# Designing a minibinder for CheW

The binder covers a largely hydrophobic surface of the chemotaxis protein CheW from Ideonella, made up of a methionine-rich loop, neighbouring strands and a helix near the C-terminus. It is a 63-residue minibinder that presents two helices to this surface.

Target sequence: MSLHASSAPHAPPHGALAPLPGNADTGAAGLRQFLRFALGEVSYAVPIDLVREILEVPPTTAMPMMPSFVRGVMNLRGAVVPVIDLAARLGLPNTPLARRTAVVVVEVPQPPGDEGGNRADAQVLGVLVDAVHEVLETPEALIEPPPALGTRIAPRFIAGITRARGQFVTIVDLGQSLDSEELARMIAVELQD

Starting binder sequence: DEEEEFLKLFKLFMDWLIKIFKKLLKELKKDKDDDIDEEDIEEEAKKMAEKMYKKFKKKMEEQ

Predicted complex (target, then binder):
């Protein structure tokens, strides 16, 4: 355990077996904020700074010939916003339309590249969720990496795992889950004759 | 009427299709070490979106 050069000294290690570091440490660790929501009966989350707004499910038009996770499109103040069934995209059962069902309008991160790595390349999508719960605040140090196996969704879609109210919360990697190139490949299959 | 509403909604959807098809086409050209011409990619993405629209419209007419 390294020392905090600019803060109070820490306890020296004990002899044969150093205790696990369990003390609160506010050094480099920051607080992260997420929107916590439900897919089915399980808690998920996304970084709050990717959330533009939360809507009741608006009128949407079904788009035949699209992959099943493309639930439809909506008109948001004159701009088209596709509505993605996030559960279906992640390989979970489709989201039913019920009283608490909501659309979370998100900015999907884009990797750096020739098209840039700035906000101008961000894609805006609506993601359908079973319910929106709360804004969750958690220390970065308490966010665990995704396990390699045994997850409900593929580990590549998981940015991390944390806890809220005694339950595990899966932080979804929206860039991986809603990658524009991968979505385009899946949609382009329907152009084959 | 229903036809006007459909065209309005699909026109809004076309912008999204073109955007994601452009990303796909650029990645495919990088894989082949082809030169990337933004105007050519935009035109090809528009053709892909129009093809999707035609298939979609035909499917709706066939019920």

Every structure here is computed, and every effect on binding is inferred from those models rather than measured. Each variant is built on and compared with the template, meaning the best design so far. All substitutions are in the binder.

## K19N

K19, on helix 1, only grazes the target's D121, A122 and Q123. Is predicted binding impaired by K19N?

No, it is preserved, and the template is unchanged. N19 makes no lasting target contact, so the lysine's glancing touch probably contributes little.

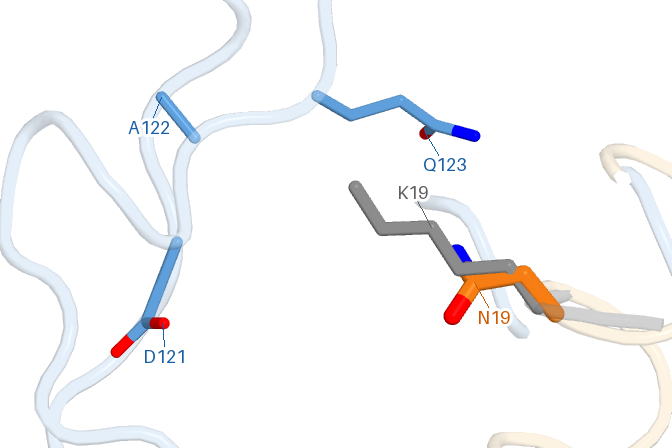
K19N beside the target's D121, A122 and Q123, with the old side chain in gray, the new one in orange and target residues in blue. These views use one predicted model apiece and draw its polar contacts as dashes; the discussion ignores those that don't recur across predictions.

## W16F

W16, on helix 1, rests against the target's P82, Q123, L125 and I187 and hydrogen-bonds to Q123. How does predicted affinity respond to W16F?

It holds about steady, and the template keeps W16. F16 still packs against P82, Q123 and L125, but loses I187 and the hydrogen bond. An aromatic ring seems to supply most of what this patch needs.

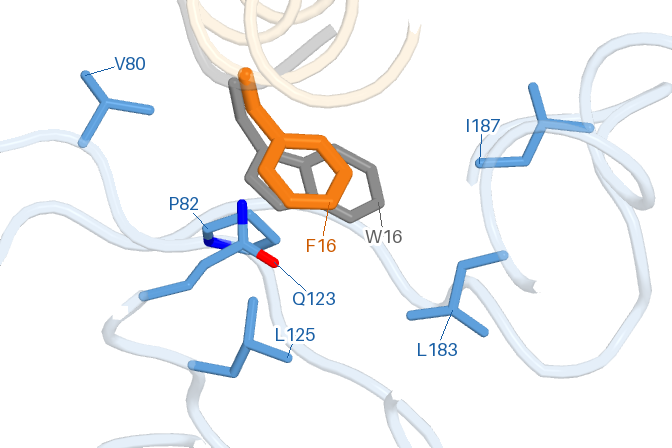
W16F among the target's P82, Q123, L125 and I187.

## K8R and K19N

On helix 1, K8 has no persistent target contact, and K19 brushes the target's D121 to Q123. What is the predicted binding verdict on K8R with K19N?

Favorable: modelled binding is stronger, and both substitutions enter the template. Neither new residue holds a target contact, so the interface offers no explanation. Since K19N alone changes little, the gain may come from K8R or from the pairing.

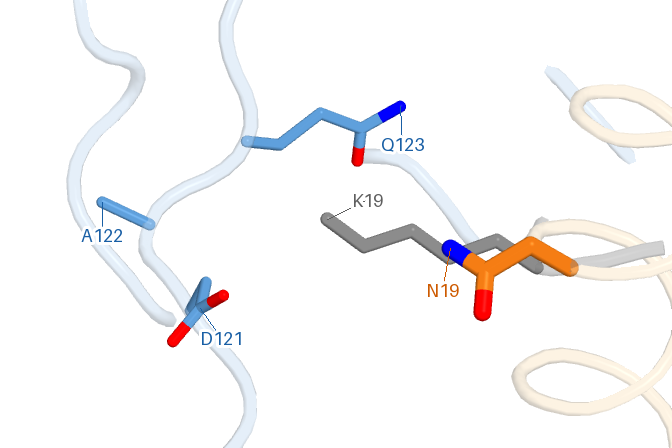
K19N near the target's D121, A122 and Q123.

## F10L and L17M

On helix 1, F10 lies against the target's M63, and L17 against M66 and I187. Do F10L and L17M together impair predicted binding?

Yes, severely, and neither is kept. The binder can no longer be placed reliably on the target. Losing a flat ring and introducing a more flexible chain could each loosen the hydrophobic fit, but their effects cannot be separated.

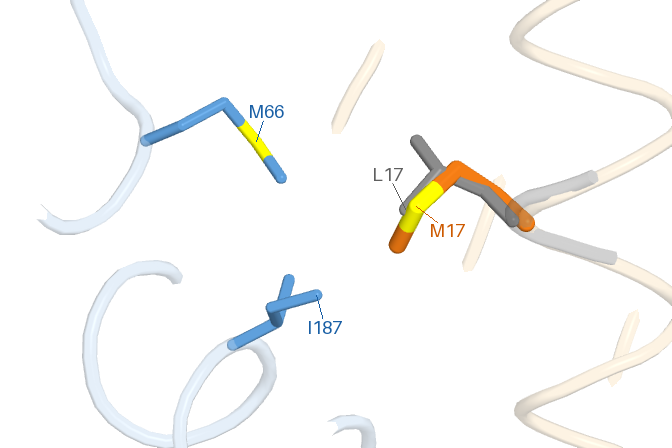
L17M with the target's M66 and I187.

## W16F and M48I

In the current template, W16 contacts the target's P82, L125 and I187, while M48, on helix 2, meets the target's L191. What happens to predicted affinity with W16F and M48I?

It falls sharply, so the template stands. The model yields no trustworthy binding arrangement. The earlier tolerance of W16F casts suspicion on M48I, whose branched side chain may fit poorly against L191, though the combination could be responsible.

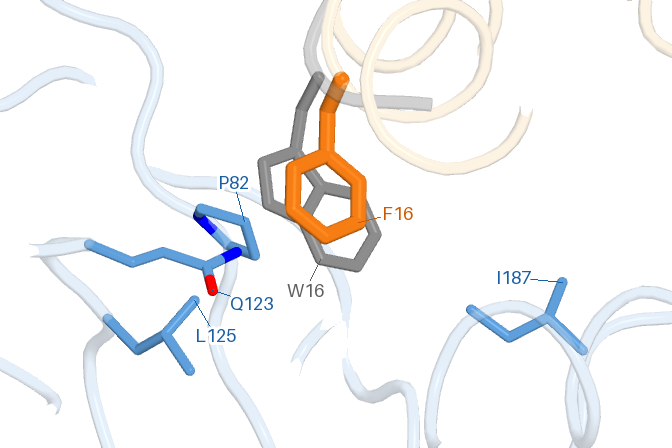
W16F with the target's P82, Q123, L125 and I187.

## L12G

L12, on helix 1, leans on V80 in a target strand. What is the verdict on L12G for predicted binding?

Very favorable: modelled binding is much stronger, and G12 joins the template. Glycine hardly reaches V80, but the binder's L9 now packs against N75 and V80, and its E5 hydrogen-bonds to N75. Glycine usually destabilizes a helix, yet removing the leucine here may let the start of helix 1 settle closer to the target.

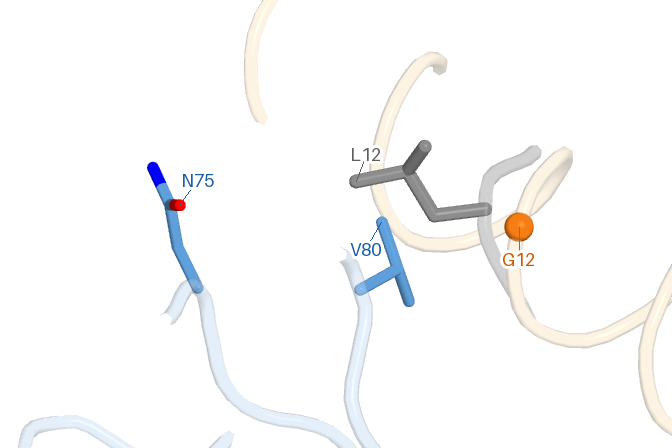
L12G near the target's N75 and V80.

## W16S and E27N

W16 covers the target's P82, L125 and I187 and hydrogen-bonds to Q123. Farther along helix 1, E27 touches the target's E181, bringing like charges together. Is predicted binding impaired by W16S with E27N?

Yes, badly, and both are discarded. No dependable complex emerges. Asparagine should ease the repulsion, so the likelier cause is serine's inability to cover the patch that tryptophan or phenylalanine fills, although neither substitution is tested alone.

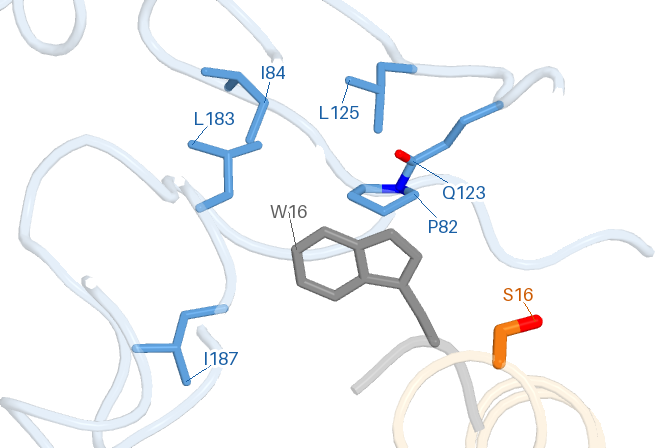
W16S facing the target's P82, Q123, L125 and I187.

## E5Y and L24M

E5 hydrogen-bonds to the target's N75, and L24, also on helix 1, sits against E181, A184 and R185 of the target helix. How do E5Y and L24M change predicted affinity?

It stays about level, and the template remains. M24 keeps the leucine's partners, Y5 only skims N75, and the binder's K23 stops packing against S180. Methionine appears to be a workable stand-in, and the N75 hydrogen bond may be dispensable.

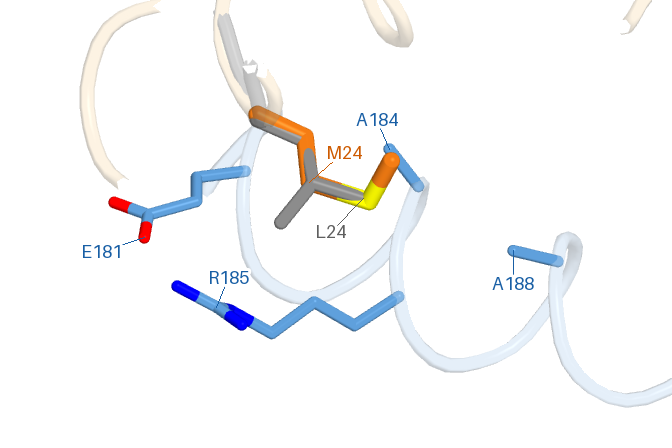
L24M against the target's E181, A184 and R185.

## L24V

The template's L24 spans the target's E181, A184 and R185. What is the predicted binding verdict on L24V alone?

Very unfavorable: modelled binding is much weaker, so leucine stays. V24 reaches only E181. Elsewhere, the binder's I20 loses L183, F21 loses I187, and E5 loses its hydrogen bond to N75. Valine is shorter than leucine or methionine and branches next to the backbone, which may unsettle the seating of the whole helix.

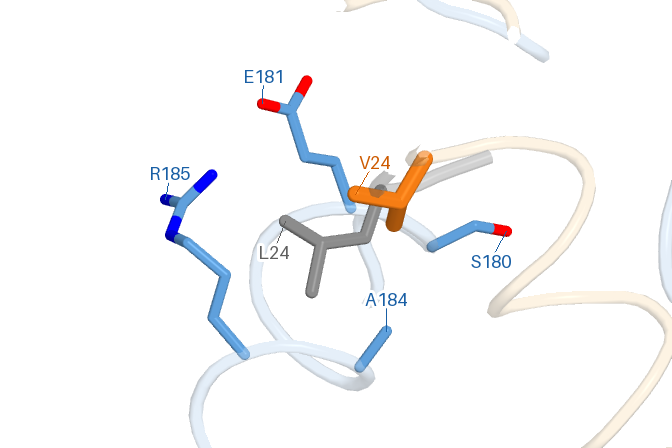
L24V beside the target's S180, E181, A184 and R185.

## L24I and K55I

L24 rests on the target's E181, A184 and R185, while K55, on helix 2, hydrogen-bonds to the backbone of the target's E190. Do L24I and K55I impair predicted binding?

Yes, greatly, and neither is carried forward. The binder's position becomes uncertain. Isoleucine shares valine's early branch, a possible problem at position 24, and its side chain cannot replace the hydrogen bond at 55. Either could account for the loss.

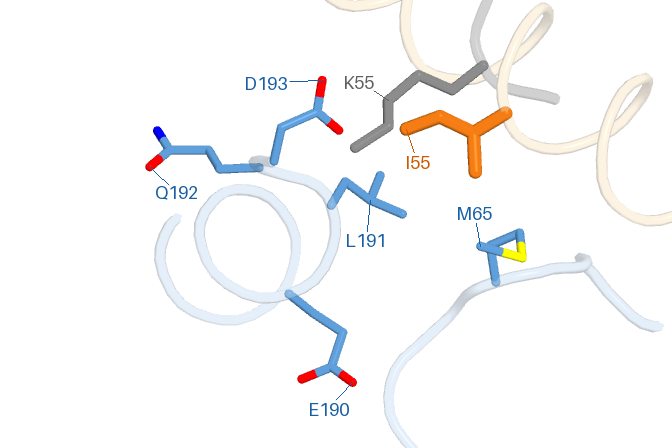
K55I near the target's M65, E190, L191 and D193.

## I20T and F21W

On helix 1, I20 meets the target's S180, L183 and A184, and F21 meets A184, I187 and A188. Where does predicted affinity go with I20T and F21W?

It drops steeply, leaving the template as it is. No convincing bound structure is found. Threonine adds polarity and tryptophan adds bulk against the target's small alanines, so either may spoil a close fit.

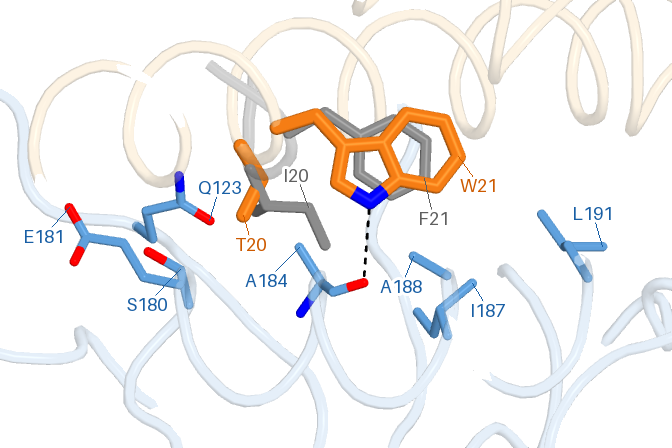
I20T and F21W along the target's S180, A184, I187 and A188.

## E5K and M48F

E5 hydrogen-bonds to the target's N75, and M48 contacts the target's L191. What is the verdict on E5K with M48F for predicted binding?

Strongly unfavorable: modelled binding is far weaker, and both are dropped. K5 has no stable partner, while F48 still touches L191. The binder's K23 no longer packs against S180, and K55 loses its hydrogen bond to E190. The rigid ring may displace helix 2, though the charge reversal at position 5 could also matter.

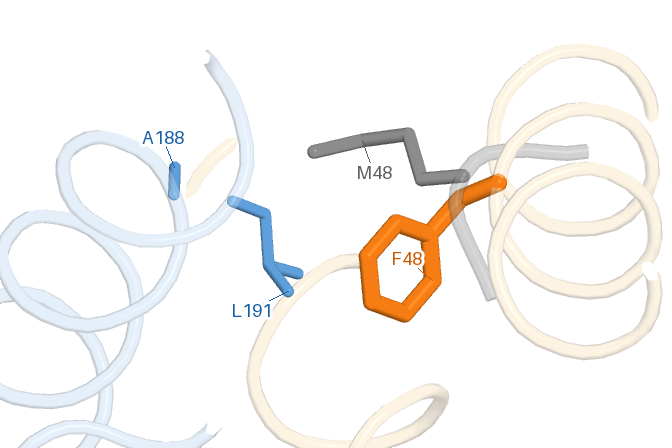
M48F beside the target's A188 and L191.

## F6E and K23E

On helix 1, F6 lies against the target's T61, and K23 packs against S180 and hydrogen-bonds to Q110. Is predicted binding impaired by F6E with K23E?

Yes, it is impaired, and the template is retained. E6 scarcely touches T61, E23 keeps S180 but loses the Q110 bond, and the binder's K55 loses its bond to E190. Reduced packing or extra negative charge near acidic target residues could explain the decline.

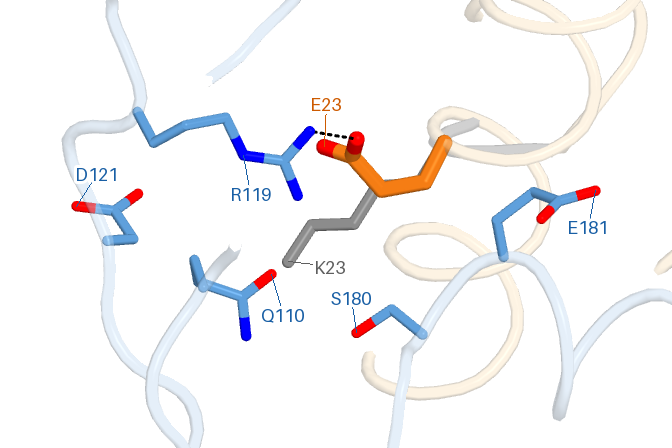
K23E near the target's Q110, D121, S180 and E181.

## F56I

F56, on helix 2, touches P64 in the target's methionine-rich loop. How does predicted affinity change with F56I?

It rises, and I56 becomes part of the template. Isoleucine contacts both P64 and M65, suggesting that a compact aliphatic side chain fits this loop better than a ring.

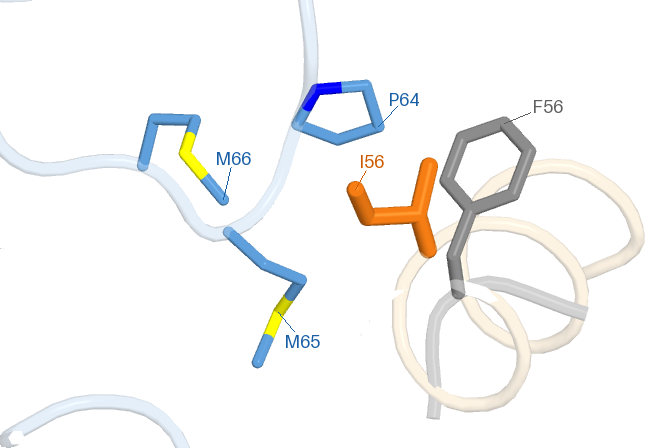
F56I against the target's P64, M65 and M66.

## E27R and Y53K

E27 sits against the target's similarly charged E181, while Y53, on helix 2, has no regular target contact. What is the predicted binding verdict on E27R with Y53K?

Favorable: modelled binding is stronger, and both are adopted. R27 packs against E181 and forms a salt bridge with it, although the binder's L24 loses touch with E181. K53 makes no lasting contact. Turning repulsion into attraction is the plausible reason, but Y53K may contribute indirectly.

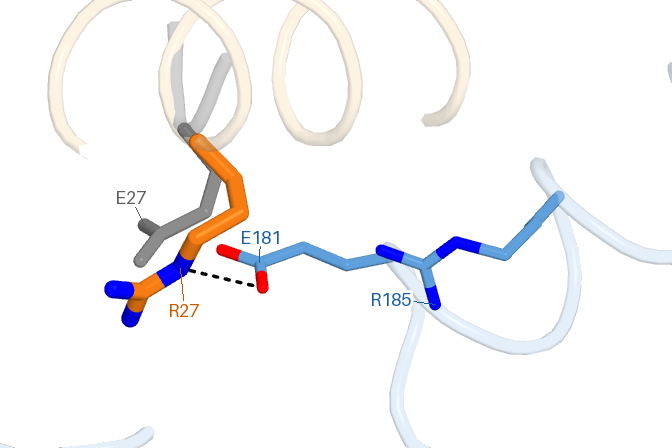
E27R with the target's E181 and R185.

## The best design

The best design carries K8R, L12G, K19N, E27R, Y53K and F56I. Its interface is confidently modelled, and its predicted binding is far better than that of the starting binder.

Final binder sequence: DEEEEFLRLFKGFMDWLINIFKKLLKRLKKDKDDDIDEEDIEEEAKKMAEKMKKKIKKKMEEQ

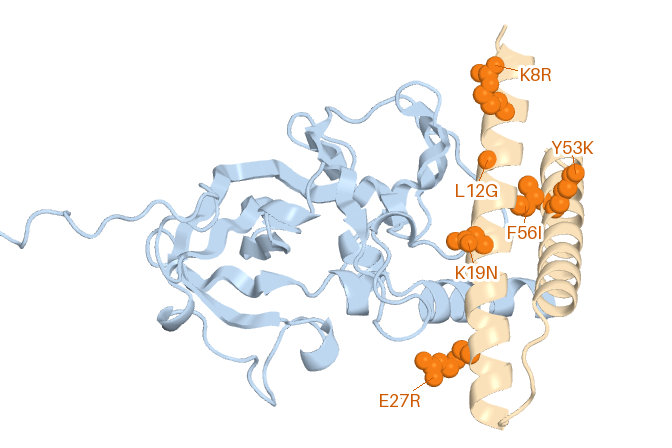
The final complex, with the target in pale blue, the binder in pale orange and side chains that differ from the start as orange spheres.

## What CheW wants from a binder

The predictions favor a continuous hydrophobic face on binder helix 1. L9, F10 and F13 cover the target's loop and strands, position 16 suits an aromatic ring over P82 and L125, and L17, I20 and F21 meet the target helix. Position 24 suits leucine and appears to tolerate methionine, while glycine at 12 seems to allow a closer approach.

On helix 2, the models favor keeping M48 and M52 against the target's L191, with isoleucine at 56 against P64. Around the rim, they favor binder R27 opposite the target's E181, and lysines at 23 and 55 to hydrogen-bond with Q110 and the E190 backbone.

The clearest thing to avoid is valine at 24. The predictions also caution against serine at 16, isoleucine or phenylalanine at 48, glutamate at 6 or 23, and reshaping positions 10, 17, 20 and 21, though these warnings all come from paired substitutions.